Target: an endonuclease domain-containing protein from Hyphomicrobiales, MRGLRVLEIRRARELRRLSPAAERILWSRLKSRGLQGAKFVRSEPIGPYFADFACRAAKLVVEIDGETHSSDEEIAHDRRRSAFLQTQGYRVLRFANAQIYENVEAVLDEIAQALTESSGKAD
Starting binder, a nanobody: QVQLQESGGGLVQPGGSLRLSCAASGTPISDLIMGWYRQAPGKERELVASIFDGGKTYYAESVEGRFTISRDNVKNTLYLQMNSLKPEDTAMYYCRDYLTDSWGQGTQVTVSS

Structures and binding outcomes here are all computed from models of the interface, and none has been measured in an experiment. Residues are numbered sequentially along each chain.

## Variant 1: Y58→K

Is the Y58→K variant going to bind the target worse?

Yes, much worse, according to the prediction. Y58 lies in the binder's CDR2, where it rests against the target's A98, Y101 and E102 and hydrogen-bonds to E102. With K58, the model finds no placement it can trust. Lysine could in principle attract the acidic E102, but it has no aromatic ring, and that loss probably costs more. The starting design remains the incumbent.

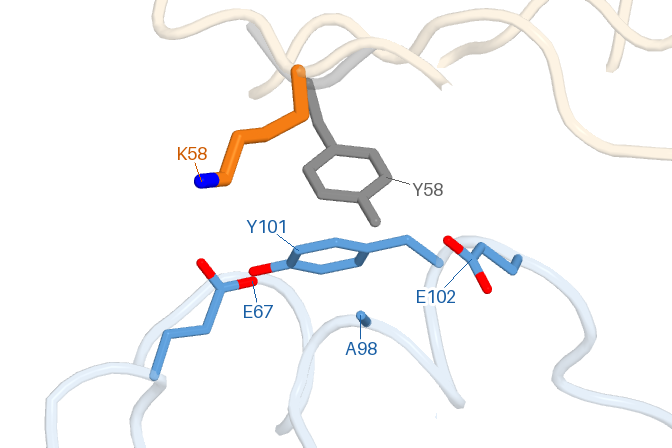
Close-up of Y58→K laid onto the earlier design's pose, with the old side chain in gray, the new one in orange and the target's E67, A98, Y101 and E102 in blue. Dashes in these pictures mark polar contacts in a single prediction; the discussion ignores those that don't recur across predictions.

## Variant 2: I33→D

What is the predicted binding outcome of I33→D?

A large reduction. I33, in the binder's CDR1, sits against the target's A21, R24 and I25. Once it becomes D33, the modelled complex no longer holds together convincingly. A likely reason is polarity: aspartate brings a negative charge to a spot lined partly by the nonpolar A21 and I25, and the nearby positive R24 does not appear to make up for it. The incumbent keeps I33.

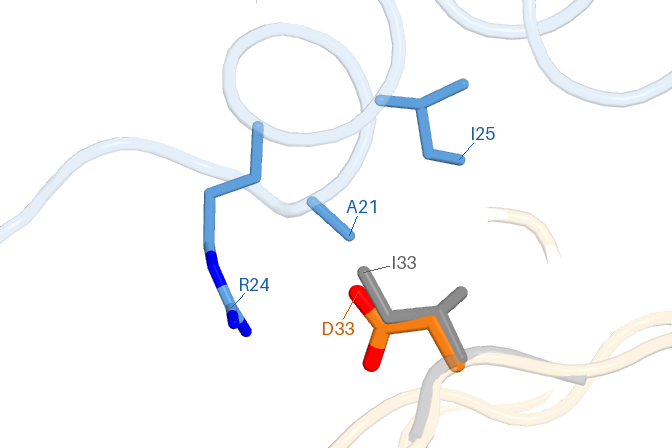
Close-up of I33→D laid onto the earlier design's pose, with the target's A21, R24 and I25.

## Variant 3: D101→E

Could you be kind and say whether, after D101→E, the binder is predicted to attach to the target better than before?

No, it is predicted to attach far less well. D101, in the binder's CDR3, forms a salt bridge with the target's R29 but also lies close to E105, which carries the same negative charge. E101 keeps the charge and adds length, and the model loses its confident placement. The extra size may be poorly tolerated here. The incumbent is unchanged.

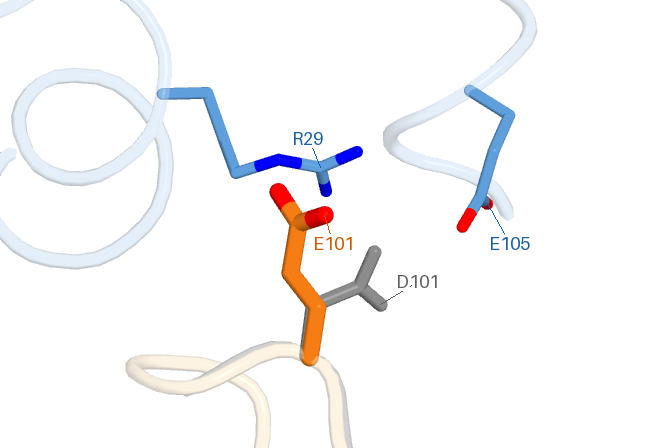
Close-up of D101→E laid onto the earlier design's pose, with the target's R29 and E105.

## Variant 4: Y58→L

Label the Y58→L variant as gain, loss or neutral with respect to predicted binding.

Loss, and a large one. The substitution returns to CDR2, where the binder's Y58 touches the target's A98, Y101 and E102 and hydrogen-bonds to E102. L58 is still hydrophobic, yet no reliable pose emerges. Leucine has neither an aromatic ring nor a hydroxyl group, so it cannot replace the hydrogen bond to E102, which plausibly explains the drop. Y58 stays in the incumbent.

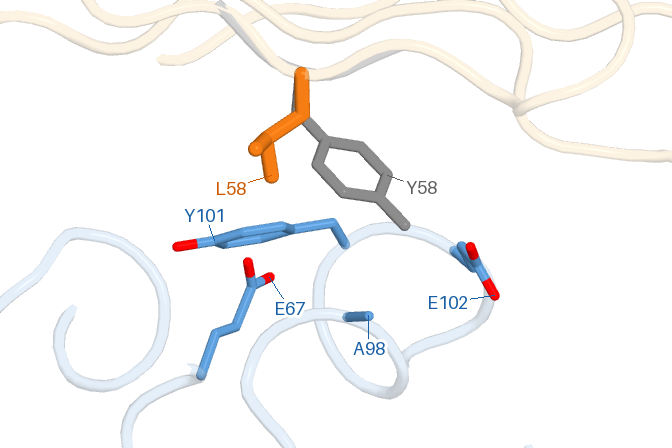
Close-up of Y58→L laid onto the earlier design's pose, with the target's E67, A98, Y101 and E102.

## Variant 5: F52→I

Is the F52→I variant going to bind the target worse?

Yes, far worse, by the model's estimate. F52 belongs to the binder's CDR2 and lies against the target's A21 and Y101. With I52, the predicted complex becomes unreliable. Both side chains are hydrophobic, so polarity cannot be the reason, and the contacts alone do not settle what is. The incumbent retains F52.

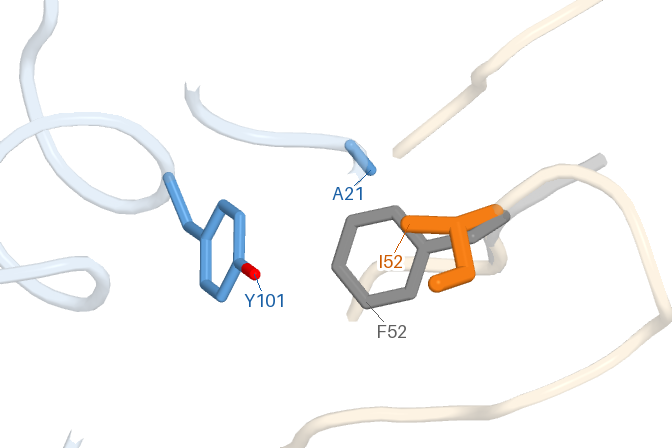
Close-up of F52→I laid onto the earlier design's pose, with the target's A21 and Y101.

## Variant 6: Y58→I

What is the predicted binding outcome of Y58→I?

A large reduction. The binder's Y58 again gives up its contacts with the target's A98, Y101 and E102, along with the hydrogen bond to E102, and the model offers no dependable arrangement for I58. Like leucine, isoleucine is greasy but has no ring and no polar group, so the same inference applies: hydrophobic character alone seems insufficient here. The incumbent still has Y58.

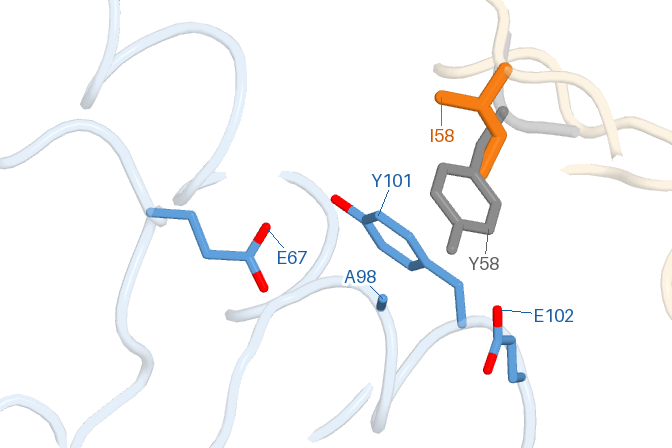
Close-up of Y58→I, with the target's E67, A98, Y101 and E102.

## Variant 7: D101→N

Could you be kind and say whether, after D101→N, the binder is predicted to attach to the target better than before?

Yes, it is predicted to attach better. D101 in CDR3 has a salt bridge with the target's R29 and an unfavorable like-charged neighbor in E105. N101 is almost the same size but neutral, and it makes only slight contact with either residue. Relief from the repulsion by E105 may outweigh the lost salt bridge. N101 is carried forward in the new incumbent.

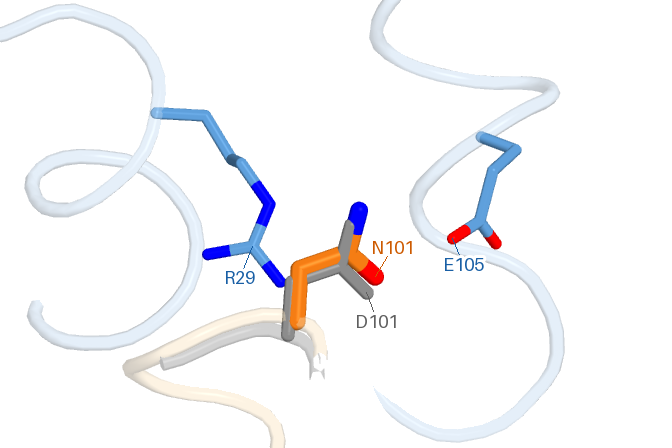
Close-up of D101→N, with the target's R29 and E105.

## Variant 8: I33→L

Label the I33→L variant as gain, loss or neutral with respect to predicted binding.

Gain. In the incumbent that carries N101, the binder's I33 in CDR1 lies against the target's A21 and I25. L33 keeps both contacts and adds one with R24. Leucine is as hydrophobic a choice as isoleucine but has a different shape, and the wider contact is a plausible source of the improvement. L33 joins N101 in the new incumbent.

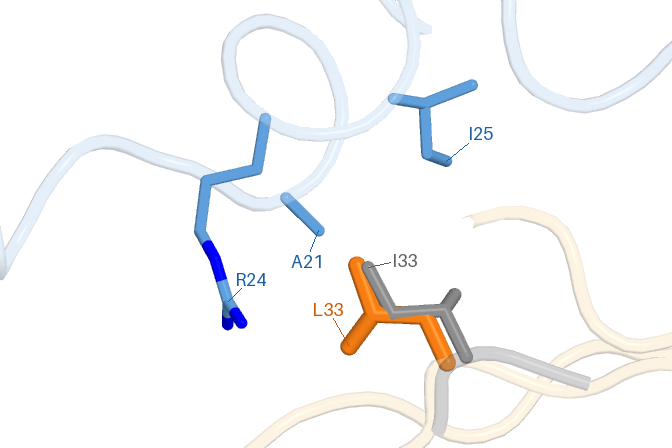
Close-up of I33→L, with the target's A21, R24 and I25.

## Variant 9: Y98→S

Is the Y98→S variant going to bind the target worse?

Yes, much worse, the model predicts. Y98 sits in the binder's CDR3, against the target's I25 and Y101, and its side chain hydrogen-bonds to the backbone of Y101. S98 leaves the model without a credible pose. Serine also has a hydroxyl group, but it is small and has no ring, so the missing aromatic bulk is the likelier problem. Y98 remains in the incumbent.

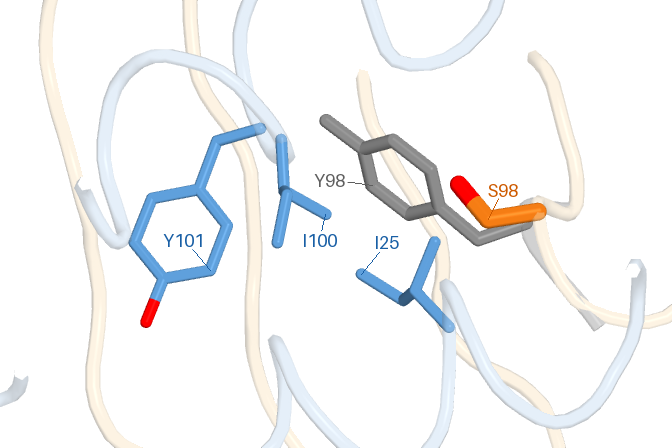
Close-up of Y98→S laid onto the earlier design's pose, with the target's I25, I100 and Y101.

## Variant 10: N101→H

What is the predicted binding outcome of N101→H?

A large reduction, even though the contacts look richer. The incumbent's N101 in CDR3 only grazes the target's R29 and E105. H101 hydrogen-bonds to the target's S28 and rests against R29, while the binder's Y58 picks up contact with E102. These additions do not explain the poor result, which is a useful reminder that more contacts need not mean stronger predicted binding. N101 stays.

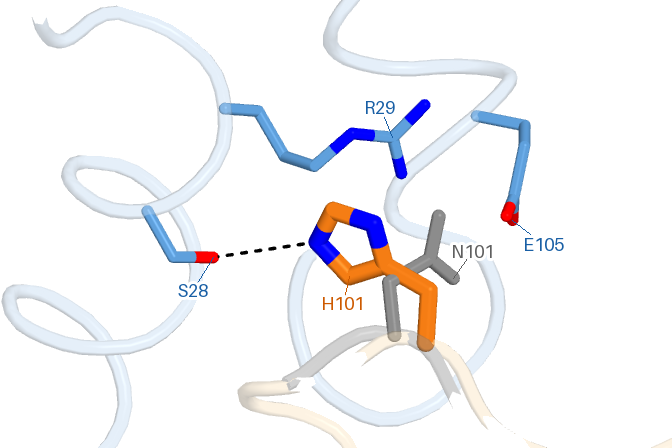
Close-up of N101→H, with the target's S28, R29 and E105.

## Variant 11: D53→T

Could you be kind and say whether, after D53→T, the binder is predicted to attach to the target better than before?

No, it is predicted to attach far less well. D53, in the binder's CDR2, forms a salt bridge with the target's R24. T53 is polar but uncharged, so it cannot form that bridge, and the model no longer commits to a pose. Losing the opposite charge is the probable cause. The incumbent keeps D53.

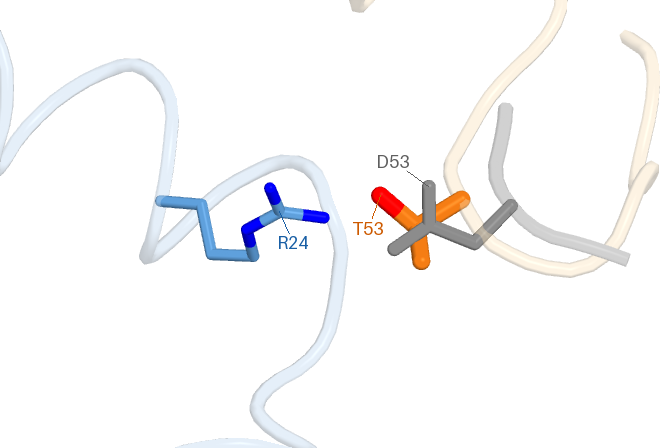
Close-up of D53→T laid onto the earlier design's pose, with the target's R24.

## Variant 12: F52→L

Label the F52→L variant as gain, loss or neutral with respect to predicted binding.

Gain. The binder's F52 in CDR2 touches the target's A21 and Y101, and L52 touches the same two. Next to it, the binder's D53 now contacts A21 and hydrogen-bonds to its backbone. Those added D53 contacts may account for the improvement, and an aromatic ring is evidently not required at 52 in this model. The new incumbent carries L52 together with L33 and N101.

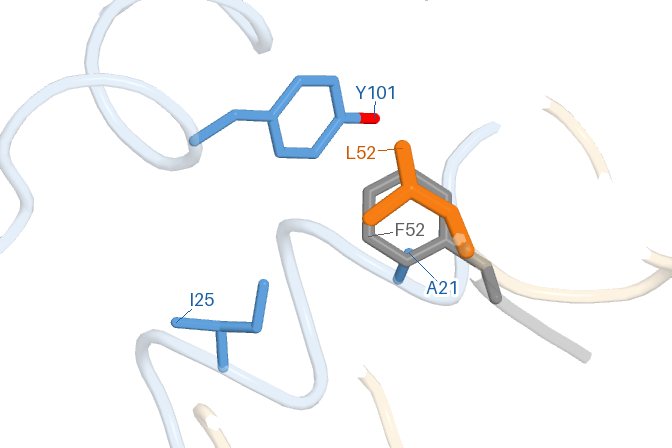
Close-up of F52→L, with the target's A21, I25 and Y101.

## Variant 13: D53→N

Is the D53→N variant going to bind the target worse?

Yes, far worse, as predicted. In the incumbent, the binder's D53 pairs with the target's R24 in a salt bridge, touches A21 and hydrogen-bonds to the backbone of A21. N53 is close to aspartate in size but neutral, and the confident pose disappears. With size nearly constant, the lost negative charge is the natural suspect. D53 stays in the incumbent.

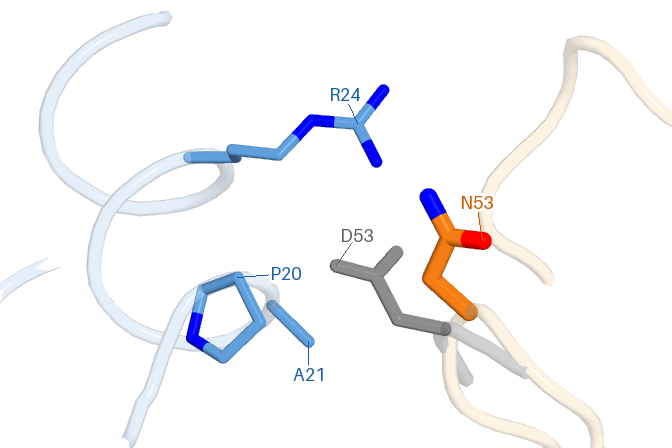
Close-up of D53→N laid onto the earlier design's pose, with the target's P20, A21 and R24.

## Variant 14: D31→N

What is the predicted binding outcome of D31→N?

No meaningful shift. D31 is in the binder's CDR1, at the edge of the interface, where it makes only faint contact with the target's R24. N31 does the same. Removing the charge changes little, presumably because the residue hardly engages R24 in the first place. The substitution is not adopted, and the incumbent keeps D31.

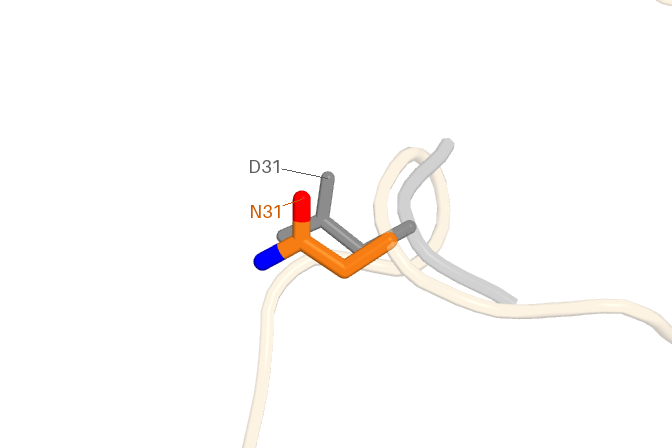
Close-up of D31→N, with no target residue close enough to be drawn.

## Variant 15: Y98→V

Could you be kind and say whether, after Y98→V, the binder is predicted to attach to the target better than before?

No, it is predicted to attach far less well. The binder's Y98 in CDR3 contacts the target's I25 and Y101 and hydrogen-bonds to the backbone of Y101. V98 is hydrophobic but smaller, with no ring and no hydroxyl, and the model cannot place the complex with confidence. Losing both features probably hurts. Y98 remains.

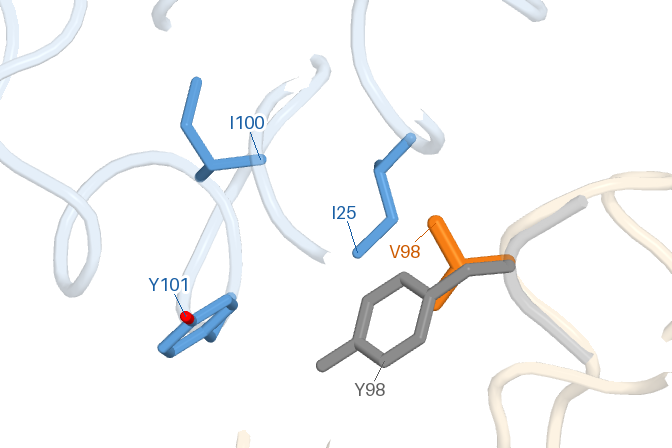
Close-up of Y98→V laid onto the earlier design's pose, with the target's I25, I100 and Y101.

## Variant 16: D31→G

Label the D31→G variant as gain, loss or neutral with respect to predicted binding.

Loss, and a large one. The binder's D31 in CDR1 only skims the target's R24, so the contacts give no ready explanation for why G31 leaves the model without a trustworthy pose. Glycine has no side chain and makes a loop more flexible, which may matter more than any direct contact. The incumbent keeps D31.

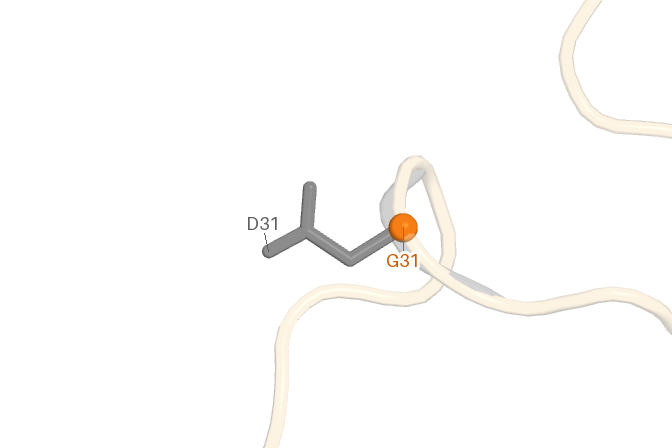
Close-up of D31→G laid onto the earlier design's pose, with no target residue close enough to be drawn.

## Variant 17: Y98→A

Is the Y98→A variant going to bind the target worse?

Yes, much worse, in the model's judgment. Alanine cuts the binder's Y98 back to a single methyl group, giving up the contacts with the target's I25 and Y101 and the hydrogen bond to the backbone of Y101. No convincing pose remains. As with serine and valine, the lack of a large aromatic side chain is the likely reason. The incumbent stands.

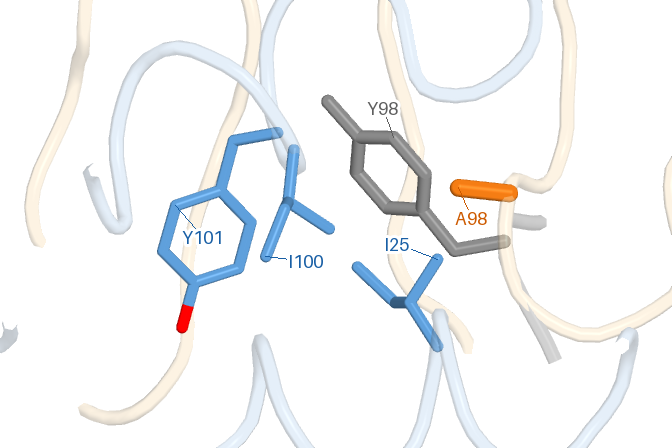
Close-up of Y98→A, with the target's I25, I100 and Y101.

## What this target wants from a binder

The best design carries I33→L, F52→L and D101→N: QVQLQESGGGLVQPGGSLRLSCAASGTPISDLLMGWYRQAPGKERELVASILDGGKTYYAESVEGRFTISRDNVKNTLYLQMNSLKPEDTAMYYCRDYLTNSWGQGTQVTVSS

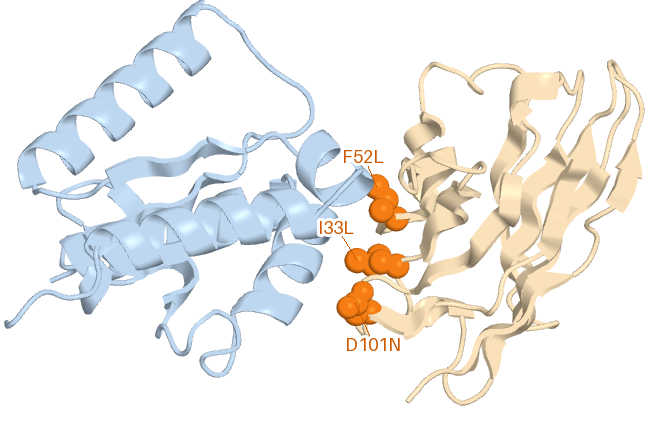
The whole final complex, with the target in pale blue, the binder in pale orange and the side chains that differ from the start as orange spheres.

This design is predicted to bind far better than the starting one, though its modelled interface earns only moderate confidence.

The predictions favor tyrosine at binder positions 58 and 98, which both meet the target's Y101. Lysine, leucine and isoleucine all fail at 58, and serine, valine and alanine all fail at 98, so neither grease nor a small polar group is enough.

Position 53 favors a negative charge facing the target's R24, since threonine and asparagine both fail. Position 33 favors a hydrophobic side chain against A21, R24 and I25, with leucine ahead of isoleucine and aspartate to be avoided.

Position 52 accepts leucine over phenylalanine. Isoleucine fails there, but it was tried before the changes at 33 and 101, so the two results are not strictly comparable. Position 101, near R29 and E105, favors the small, neutral asparagine over aspartate, while glutamate and histidine both do badly. At 31, asparagine is as good as aspartate, but glycine is best avoided.

The binder's Y37, L47, R96 and L99 also touch the target in the final model. No substitution tests them, so their importance remains open.